Editing a minibinder against a Fervidicoccus fontis phosphoesterase

The target is a phosphoesterase from Fervidicoccus fontis, or possibly one domain of it, with this sequence: MKIGIISDTHDNMKNISMFLEIMKSHEVELLIHLGDFSSPFAFKSIFSSYQNRGYAVFGNNDGDRVVLTKMAMRMGIEVAESVNPVSIGGRRFFLMHGFGSPELTSEIAEAVARSGKYDYVLFGHTHSLRISQMERALLINPGEASGALTQKATAVILEIPENRVEVVEL

The binder is an 86-residue minibinder that starts as: MRRLLALFERLRRIVIEANPDGNILGISEAYDDDDGVRFTVYVRDDAVVEEVARRLREEGIEFRGRVRRRRNFLAFVILAPLRAAR

Predicted complex (target, then binder):
């Protein structure tokens, strides 16, 4: 099963479009967005081809949460405000955007990964690409899809149960 | 892992140098089952593929190449074994 993982899109519609085309060319079956869309238009564009096959959390820059939540419900996207523990393909996923500083966010993600409760811990917010095999969990930050902060626009394709990771950079 | 990262950086450099005019839409990097790398270049046309392939050969990099045609781009998939990084 191939899963697309994207975060921190910040209304960069050109990058969203290109990442989705690449993910479709890899036959990505399910899409996860880790927050900071920011607009309902971006949300719709991201999930339009993944209705009923998507998961999300909100980020600190997602201001239209009522509209986003109603849109997610219409599109069959499972969304949560801050954290979203979900089961996908018989695997335990922990989804979060992040909290406070990048350092604190990374510390929280690492602590969750060490808990032994999850197979995959996915987070955003830091805008920094990270793929780390912890003892019990694969820790993934797909980086920022917008590329605005780091000048490096990235997303990730994860294949489960094989744990093959492909990093896409624009 | 260090050798894999060095191979990725070498491949990235060759691709950037092959197309200074920005006809490369993106790249992707993945490990292969044979302790090798899969490096994919997303491009608009075949001319970039030919130039990347030519430069890879000039650098003496062992690889297998495949072009996958998509609606809006070409994907040039480069499989390079880890022994090329040893």
């Amino acid at each position: 099963m191939k899963i697309g993982i994207i975060s921190d899109t910040h209304d960069n519609m050109k990058n969203i479009s290109m990442f989705l085309e690449i993910m479709k060319s890899h036959e990505v079956e399910l899409l996860i967005h880790l927050g900071d869309f920011s607009s309902p238009f971006a949300f719709k564009s991201i999930f339009s081809s993944y209705q009923n096959r998507g998961y999300a959390v909100f980020g600190n820059n997602d201001g239209d949460r009522v509209v986003l939540t109603k849109m997610a419900m219409r599109m069959g996207i499972e969304v949560a405000e801050s954290v979203n523990p979900v089961s996908i393909g018989g695997r335990r996923f922990f989804l979060m955007h992040g909290f406070g500083s990048p350092e604190l966010t990374s510390e929280i993600a690492e602590a969750v990964a060490r808990s032994g409760k999850y197979d995959y811990v996915l987070f955003g917010h830091t805008h920094s690409l990270r793929i780390s095999q912890m003892e019990r969990a694969l820790l993934i930050n797909p980086g920022e899809a917008s590329g605005a902060l780091t000048q490096k626009a990235t997303a990730v394709i994860l294949e489960i149960p094989e744990n093959r990771v492909e990093v896409v950079e624009l | 892992m260090r050798r894999l990262l060095a191979l990725f950086e070498r491949l990235r450099r060759i691709v950037i140098e092959a197309n200074p005019d920005g006809n490369i839409l993106g790249i992707s990097e993945a490990y292969d089952d044979d302790d090798g790398v899969r490096f994919t270049v997303y491009v608009r046309d075949d001319a970039v593929v030919e130039e990347v392939a030519r430069r890879l050969r000039e650098e003496g990099i062992e690889f297998r190449g495949r072009v996958r045609r998509r609606r809006n781009f070409l994907a040039f998939v480069i499989l390079a074994p880890l022994r090329a990084a040893r």

The site combines the target's last strand, around Arg164 to Glu169, with a helix bearing Met18, Glu21, Ile22, Ser25 and His26. The binder's first strand pairs with that target strand through backbone hydrogen bonds, while side chains from its sheet meet the helix. All structures and binding changes here are computed predictions, not experimental observations. Each mutant is made from the parent sequence, meaning the best design so far.

How would Ile27→Val/Glu29→Arg/Arg38→Tyr/Tyr42→Gln change the binder's engagement with the target? It is predicted to weaken engagement greatly, so the parent sequence stays. Binder residues 27 and 29 originally pair with the backbone of target Glu169 and Val167, Arg38 forms a salt bridge with target Glu166, and Tyr42 meets target Ile22 and His26. The mutant cannot be placed reliably, and no single edit can be blamed.

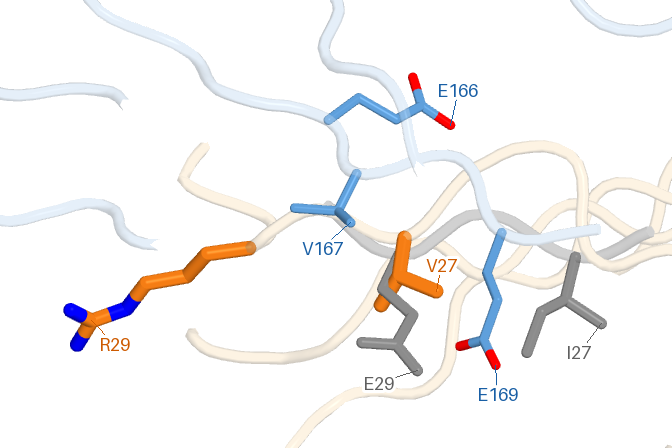
Ile27→Val/Glu29→Arg is laid onto the earlier pose near target Glu166, Val167 and Glu169, with old side chains gray, new ones orange and target residues blue. Each close-up shows one of several predicted models, with close polar atoms joined by dashes; only those that persist from model to model count as bonds in the text.

For Tyr42→Trp/Phe73→Arg, in which direction does binding move? Predicted binding falls sharply, and the mutant is dropped. In the parent sequence, Phe73 lies against target Met18, Glu21, Ile22 and Ser25, while Tyr42 hydrogen-bonds to target His26. No dependable complex emerges after the edits. A charge on this partly greasy helix face, a bulkier ring at 42, or both could be responsible.

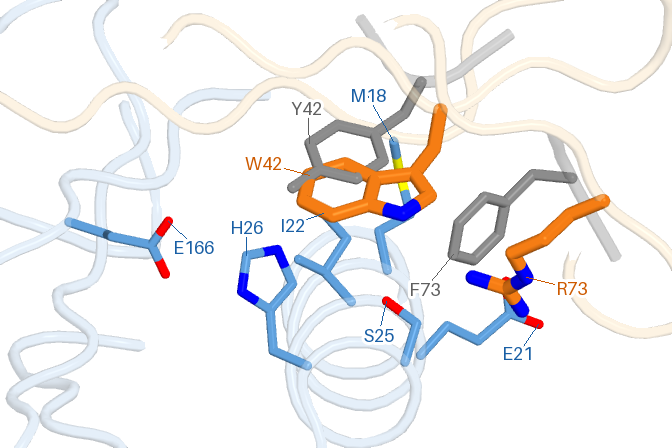
Tyr42→Trp/Phe73→Arg is shown with target Met18, Glu21, Ile22, Ser25 and His26.

Imagine a binder differing from the parent sequence only by Ala30→Thr/Arg70→Lys. How would its affinity compare? Predicted affinity is comparable, and neither edit is kept. On the first strand, Thr30 still touches target Glu166 and adds a hydrogen bond to the backbone of target Val165. However, Lys70 lacks arginine's hydrogen bond to target Ser25, and binder Arg38 loses its salt bridge, so gains and losses may cancel.

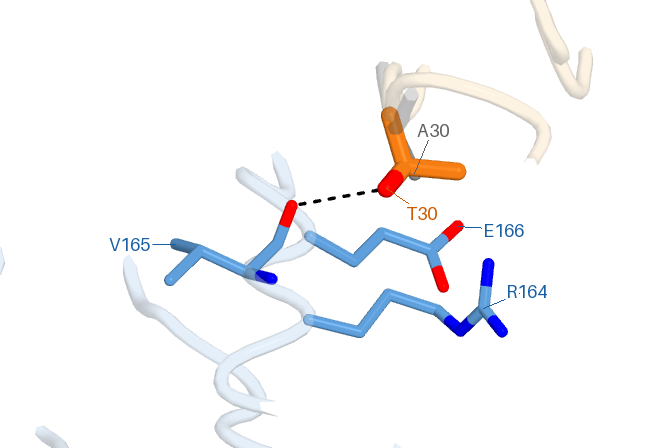
Ala30→Thr is shown with target Arg164, Val165 and Glu166.

Is Glu29→Met/Val77→Ile expected to enhance or reduce affinity? It is expected to enhance it, and both edits enter the parent sequence. Met29 keeps glutamate's backbone pairing with target Val167 and also packs against that valine, a suitable partner for a nonpolar side chain. Binder position 77, on the fourth strand, has no lasting target contact either way. Met29 is the likelier contributor, though it is not tested alone.

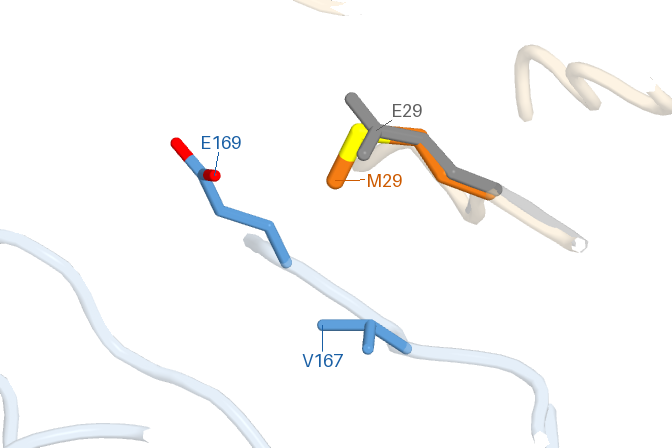
Glu29→Met is shown with target Val167 and Glu169.

Consider Tyr42→Arg. Does it raise, lower or preserve binding? It lowers predicted binding severely, so tyrosine stays. From the binder's second strand, tyrosine rests on target Ile22 and hydrogen-bonds to target His26, whereas arginine yields no convincing bound arrangement. This lone edit suggests that a flexible, charged side chain cannot replace a flat ring with a polar tip here.

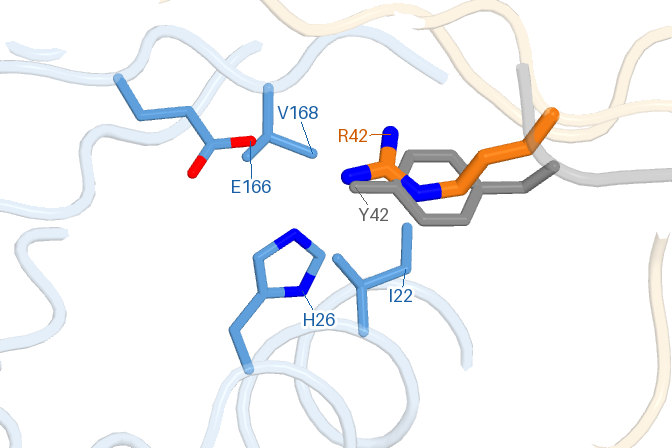
Tyr42→Arg is shown with target Ile22, His26, Glu166 and Val168.

How would Ile16→Arg change engagement? It strengthens modelled engagement and is carried forward. Isoleucine, on the binder's first helix, makes no persistent contact with the target. Arginine forms a salt bridge with target Glu169 and a hydrogen bond to the backbone of target Leu170. Its length and positive charge appear well suited to this acidic end of the target chain.

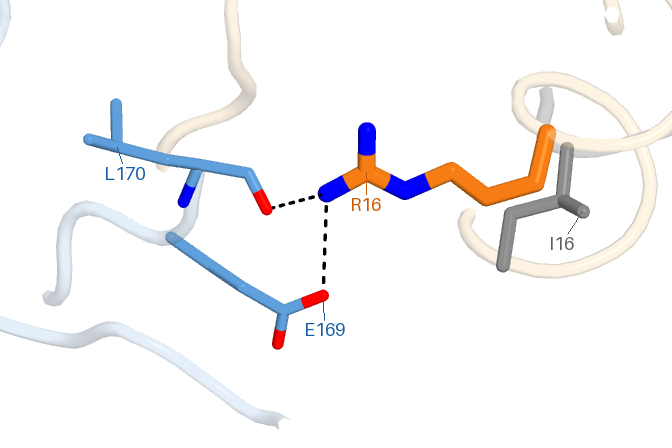
Ile16→Arg is shown with target Glu169 and Leu170.

For Leu5→Met/Ala30→Val/Tyr31→Phe/Arg38→Glu, which way does binding move? Computed binding improves, making this the parent sequence. On the first helix, Met5 reaches target Leu129, where leucine had no stable contact. Val30 extends alanine's packing on target Glu166 to target Arg164. Whereas Tyr31 only grazed target Val165, Phe31 pairs with its backbone and lies against target Ile131 and Val167. Glu38 trades a salt bridge with target Glu166 for one with target Arg164, though it now sits near a like charge.

Binder Met1, Phe8 and Arg12 also gain contacts with target Ile131, Val167 and Lys152, respectively, while binder Met29 loses its packing. A broader hydrophobic patch plausibly helps, but the credit belongs to the edits as a group.

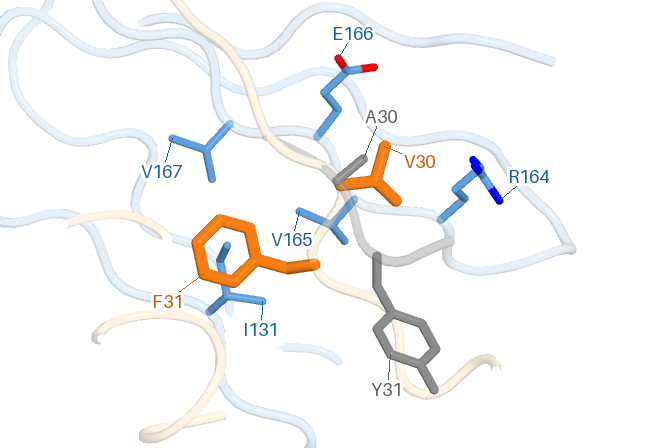
Ala30→Val/Tyr31→Phe is shown with target Ile131 and Arg164 through Val167.

Suppose the only edits are Gly26→Ile/Arg70→Glu. How would affinity compare? It is predicted to be far lower, and the parent sequence stands. Gly26 only skims target Glu169 and Leu170, but Ile26 presses on target His26 and Val168, and the binder shifts. Target Glu169 now pairs with binder Leu25 in place of Ile27, which moves to target Val167. Glu70 also loses arginine's contact with target Ser25. Bulk at 26 may force the strands out of register, though that edit is not isolated.

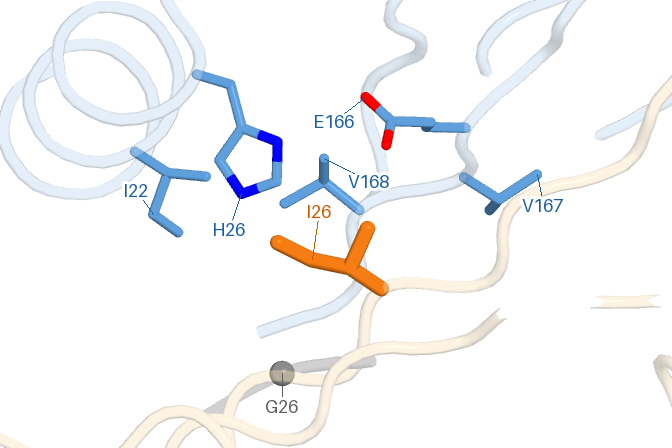
Gly26→Ile is shown with the old binder laid onto the new pose, near target Ile22, His26 and Glu166 through Val168.

Should Ser28→Ile enhance or reduce affinity? A large reduction is expected, so serine remains. In the middle of the binder's pairing strand, Ser28 hydrogen-bonds to target Glu166 and fits against target Val168. With isoleucine there is no trustworthy docked structure, perhaps because the branched side chain both removes that bond and crowds the interface.

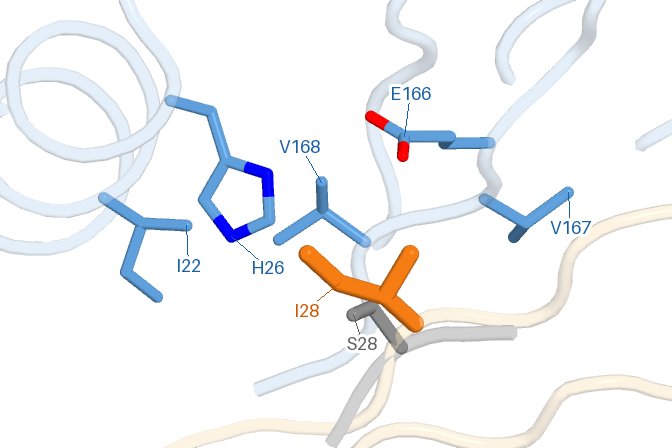
Ser28→Ile is shown with target Ile22, His26 and Glu166 through Val168.

Consider Arg16→Glu/Glu38→Ala. Is binding raised, lowered or preserved? Predicted binding is lowered, and the edits are discarded. Neither new residue holds a target contact, so the salt bridges to target Glu169 and Arg164 disappear, along with some packing by binder Ile27 and Phe73. This supports a role for complementary charges without separating the two positions.

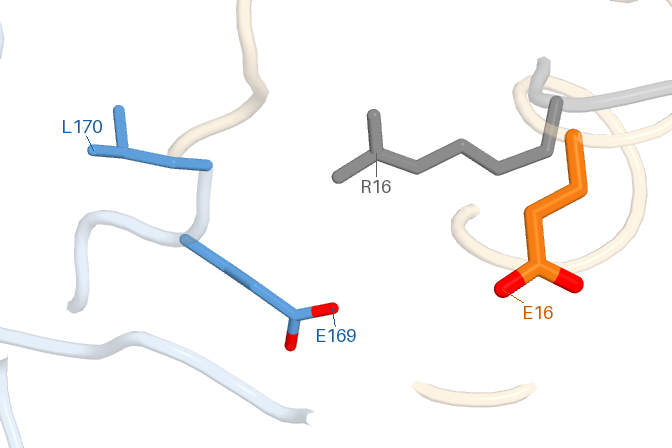
Arg16→Glu is shown with target Glu169 and Leu170.

What would Met5→Ser/Phe31→His do to engagement? It weakens modelled engagement and is not adopted. Ser5 gives up methionine's contact with target Leu129. His31 merely brushes target Val165, losing phenylalanine's backbone pairing and its packing on target Ile131 and Val167. Binder Met1, Phe8 and Arg12 lose contacts too. Smaller, more polar residues seem to cover this hydrophobic patch poorly.

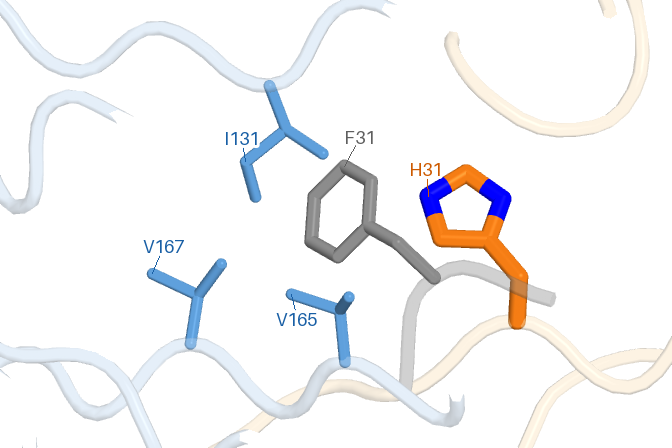
Phe31→His is shown with target Ile131, Val165 and Val167.

For Arg70→Lys alone, does binding move up or down? Predicted binding stays about level, and arginine is retained. On the binder's third strand, both residues now simply lean against target Ser25, so either long, positive side chain apparently serves.

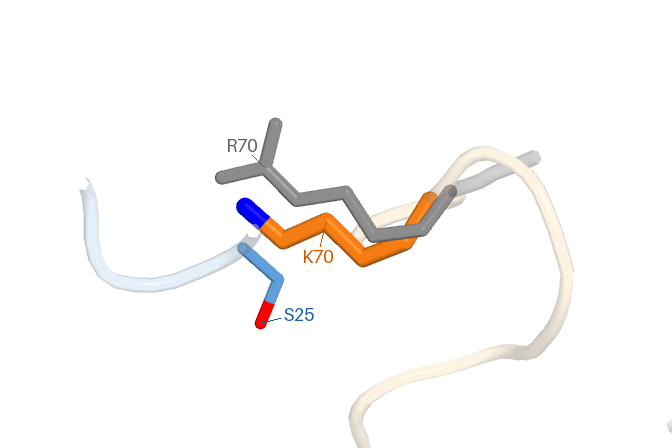
Arg70→Lys is shown with target Ser25.

Imagine the parent sequence with just Asp34→Ser/Ala80→Met. How would its affinity compare? Computed affinity is higher, and both edits are kept. Binder position 34 lies in a loop and 80 on the fourth strand, and neither steadily touches the target before or after. The contacts do not explain this gain.

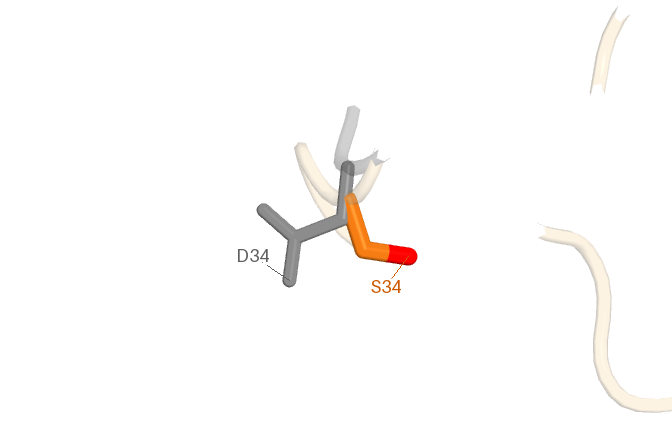
Asp34→Ser is shown with no target residue near enough to draw.

Is Asp32→Asn/Tyr42→Thr expected to enhance or reduce affinity? It is expected to reduce it greatly, and the mutant is set aside. The binder's loop residue Asp32 scarcely reaches target Arg164, whereas Tyr42 engages target Ile22 and His26. The mutant has no reliable placement. Loss of the ring is the likelier cause, given the other replacements at 42, although Asn32 may contribute.

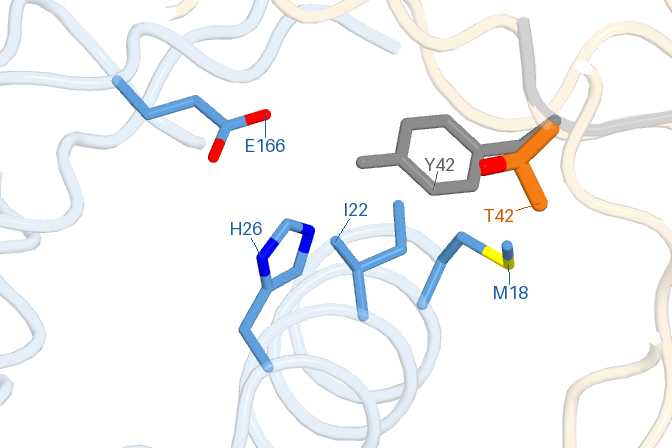
Tyr42→Thr is laid onto the earlier pose near target Met18, Ile22, His26 and Glu166.

Take Ala6→Arg/Ile24→Val. Does it raise, lower or preserve binding? It roughly preserves predicted binding, leaving the parent sequence in place. Binder positions 6, in the first helix, and 24, in a loop, make no sustained target contact in either form, which fits the neutral result.

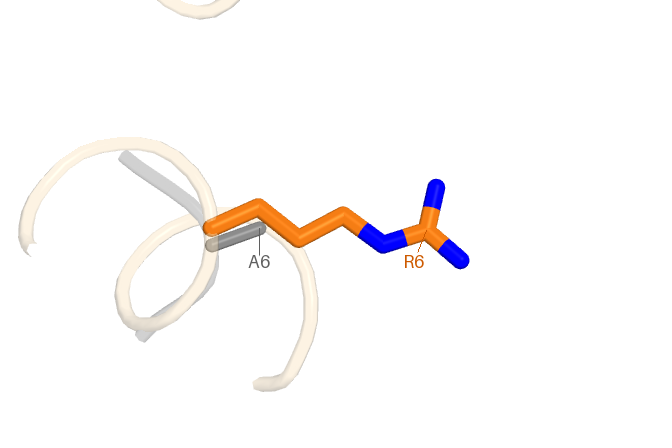
Ala6→Arg is shown with no target residue near enough to draw.

How would Arg12→Asn/Leu25→Phe/Thr40→Glu/Arg70→Glu change engagement? It is predicted to weaken engagement and is not kept. On the first helix, Asn12 replaces a salt bridge to target Glu169 with a hydrogen bond, and binder Arg16 loses its bridge there as well. On the second strand, Glu40 puts negative charge near target Glu166, which threonine hardly touched. Phe25 extends leucine's packing on target Met18 to target Ile22, Glu70 still meets target Ser25, and binder Arg44 gains a salt bridge with target Glu21. Poorer charge matching along the target strand may outweigh the gains.

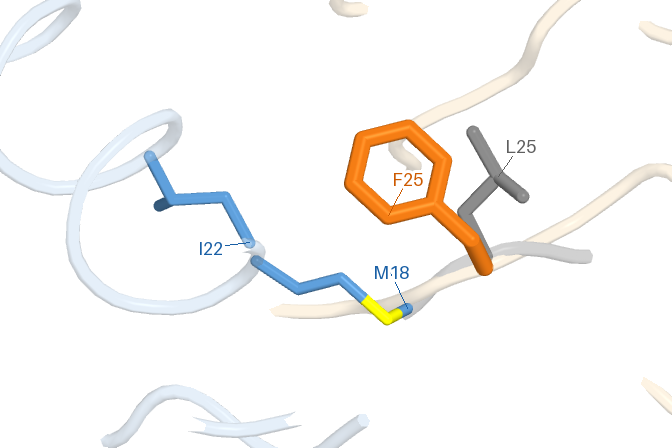
Leu25→Phe is shown with target Met18 and Ile22.

The best design overall carries Leu5→Met/Ile16→Arg/Glu29→Met/Ala30→Val/Tyr31→Phe/Asp34→Ser/Arg38→Glu/Val77→Ile/Ala80→Met. It is predicted to bind far better than the start, with a confidently modelled interface.

Its sequence is: MRRLMALFERLRRIVREANPDGNILGISMVFDDSDGVEFTVYVRDDAVVEEVARRLREEGIEFRGRVRRRRNFLAFIILMPLRAAR

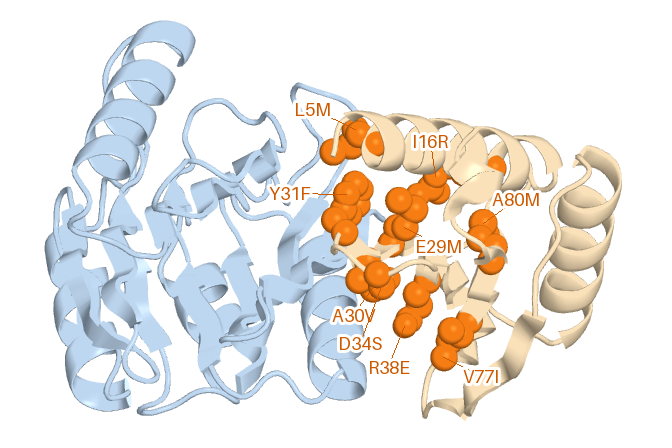
The final complex shows the target in pale blue and the binder in pale orange, with side chains that differ from the start as orange spheres.

The predictions favor a binder whose residues 27, 29 and 31 pair with the backbone of target Glu169, Val167 and Val165, with small Gly26 and Ser28 in the same strand. Against the target helix they favor binder Tyr42 and Phe73, supported by Leu25, with arginine or lysine at 70. Nonpolar binder residues, including Met5, Phe8 and Phe31, suit the patch formed by target Leu129, Ile131 and Val167. Arginines at binder positions 12 and 16 complement target Glu169, while binder Val30 and Glu38 meet target Arg164.

The predictions disfavor replacing Tyr42 or putting a bulky nonpolar residue at 28. On the less direct evidence of combined edits, they also disfavor bulk at 26, charge at 73, polar residues at 5 and 31, an acid at 40, and loss of the positive charges facing target Glu169.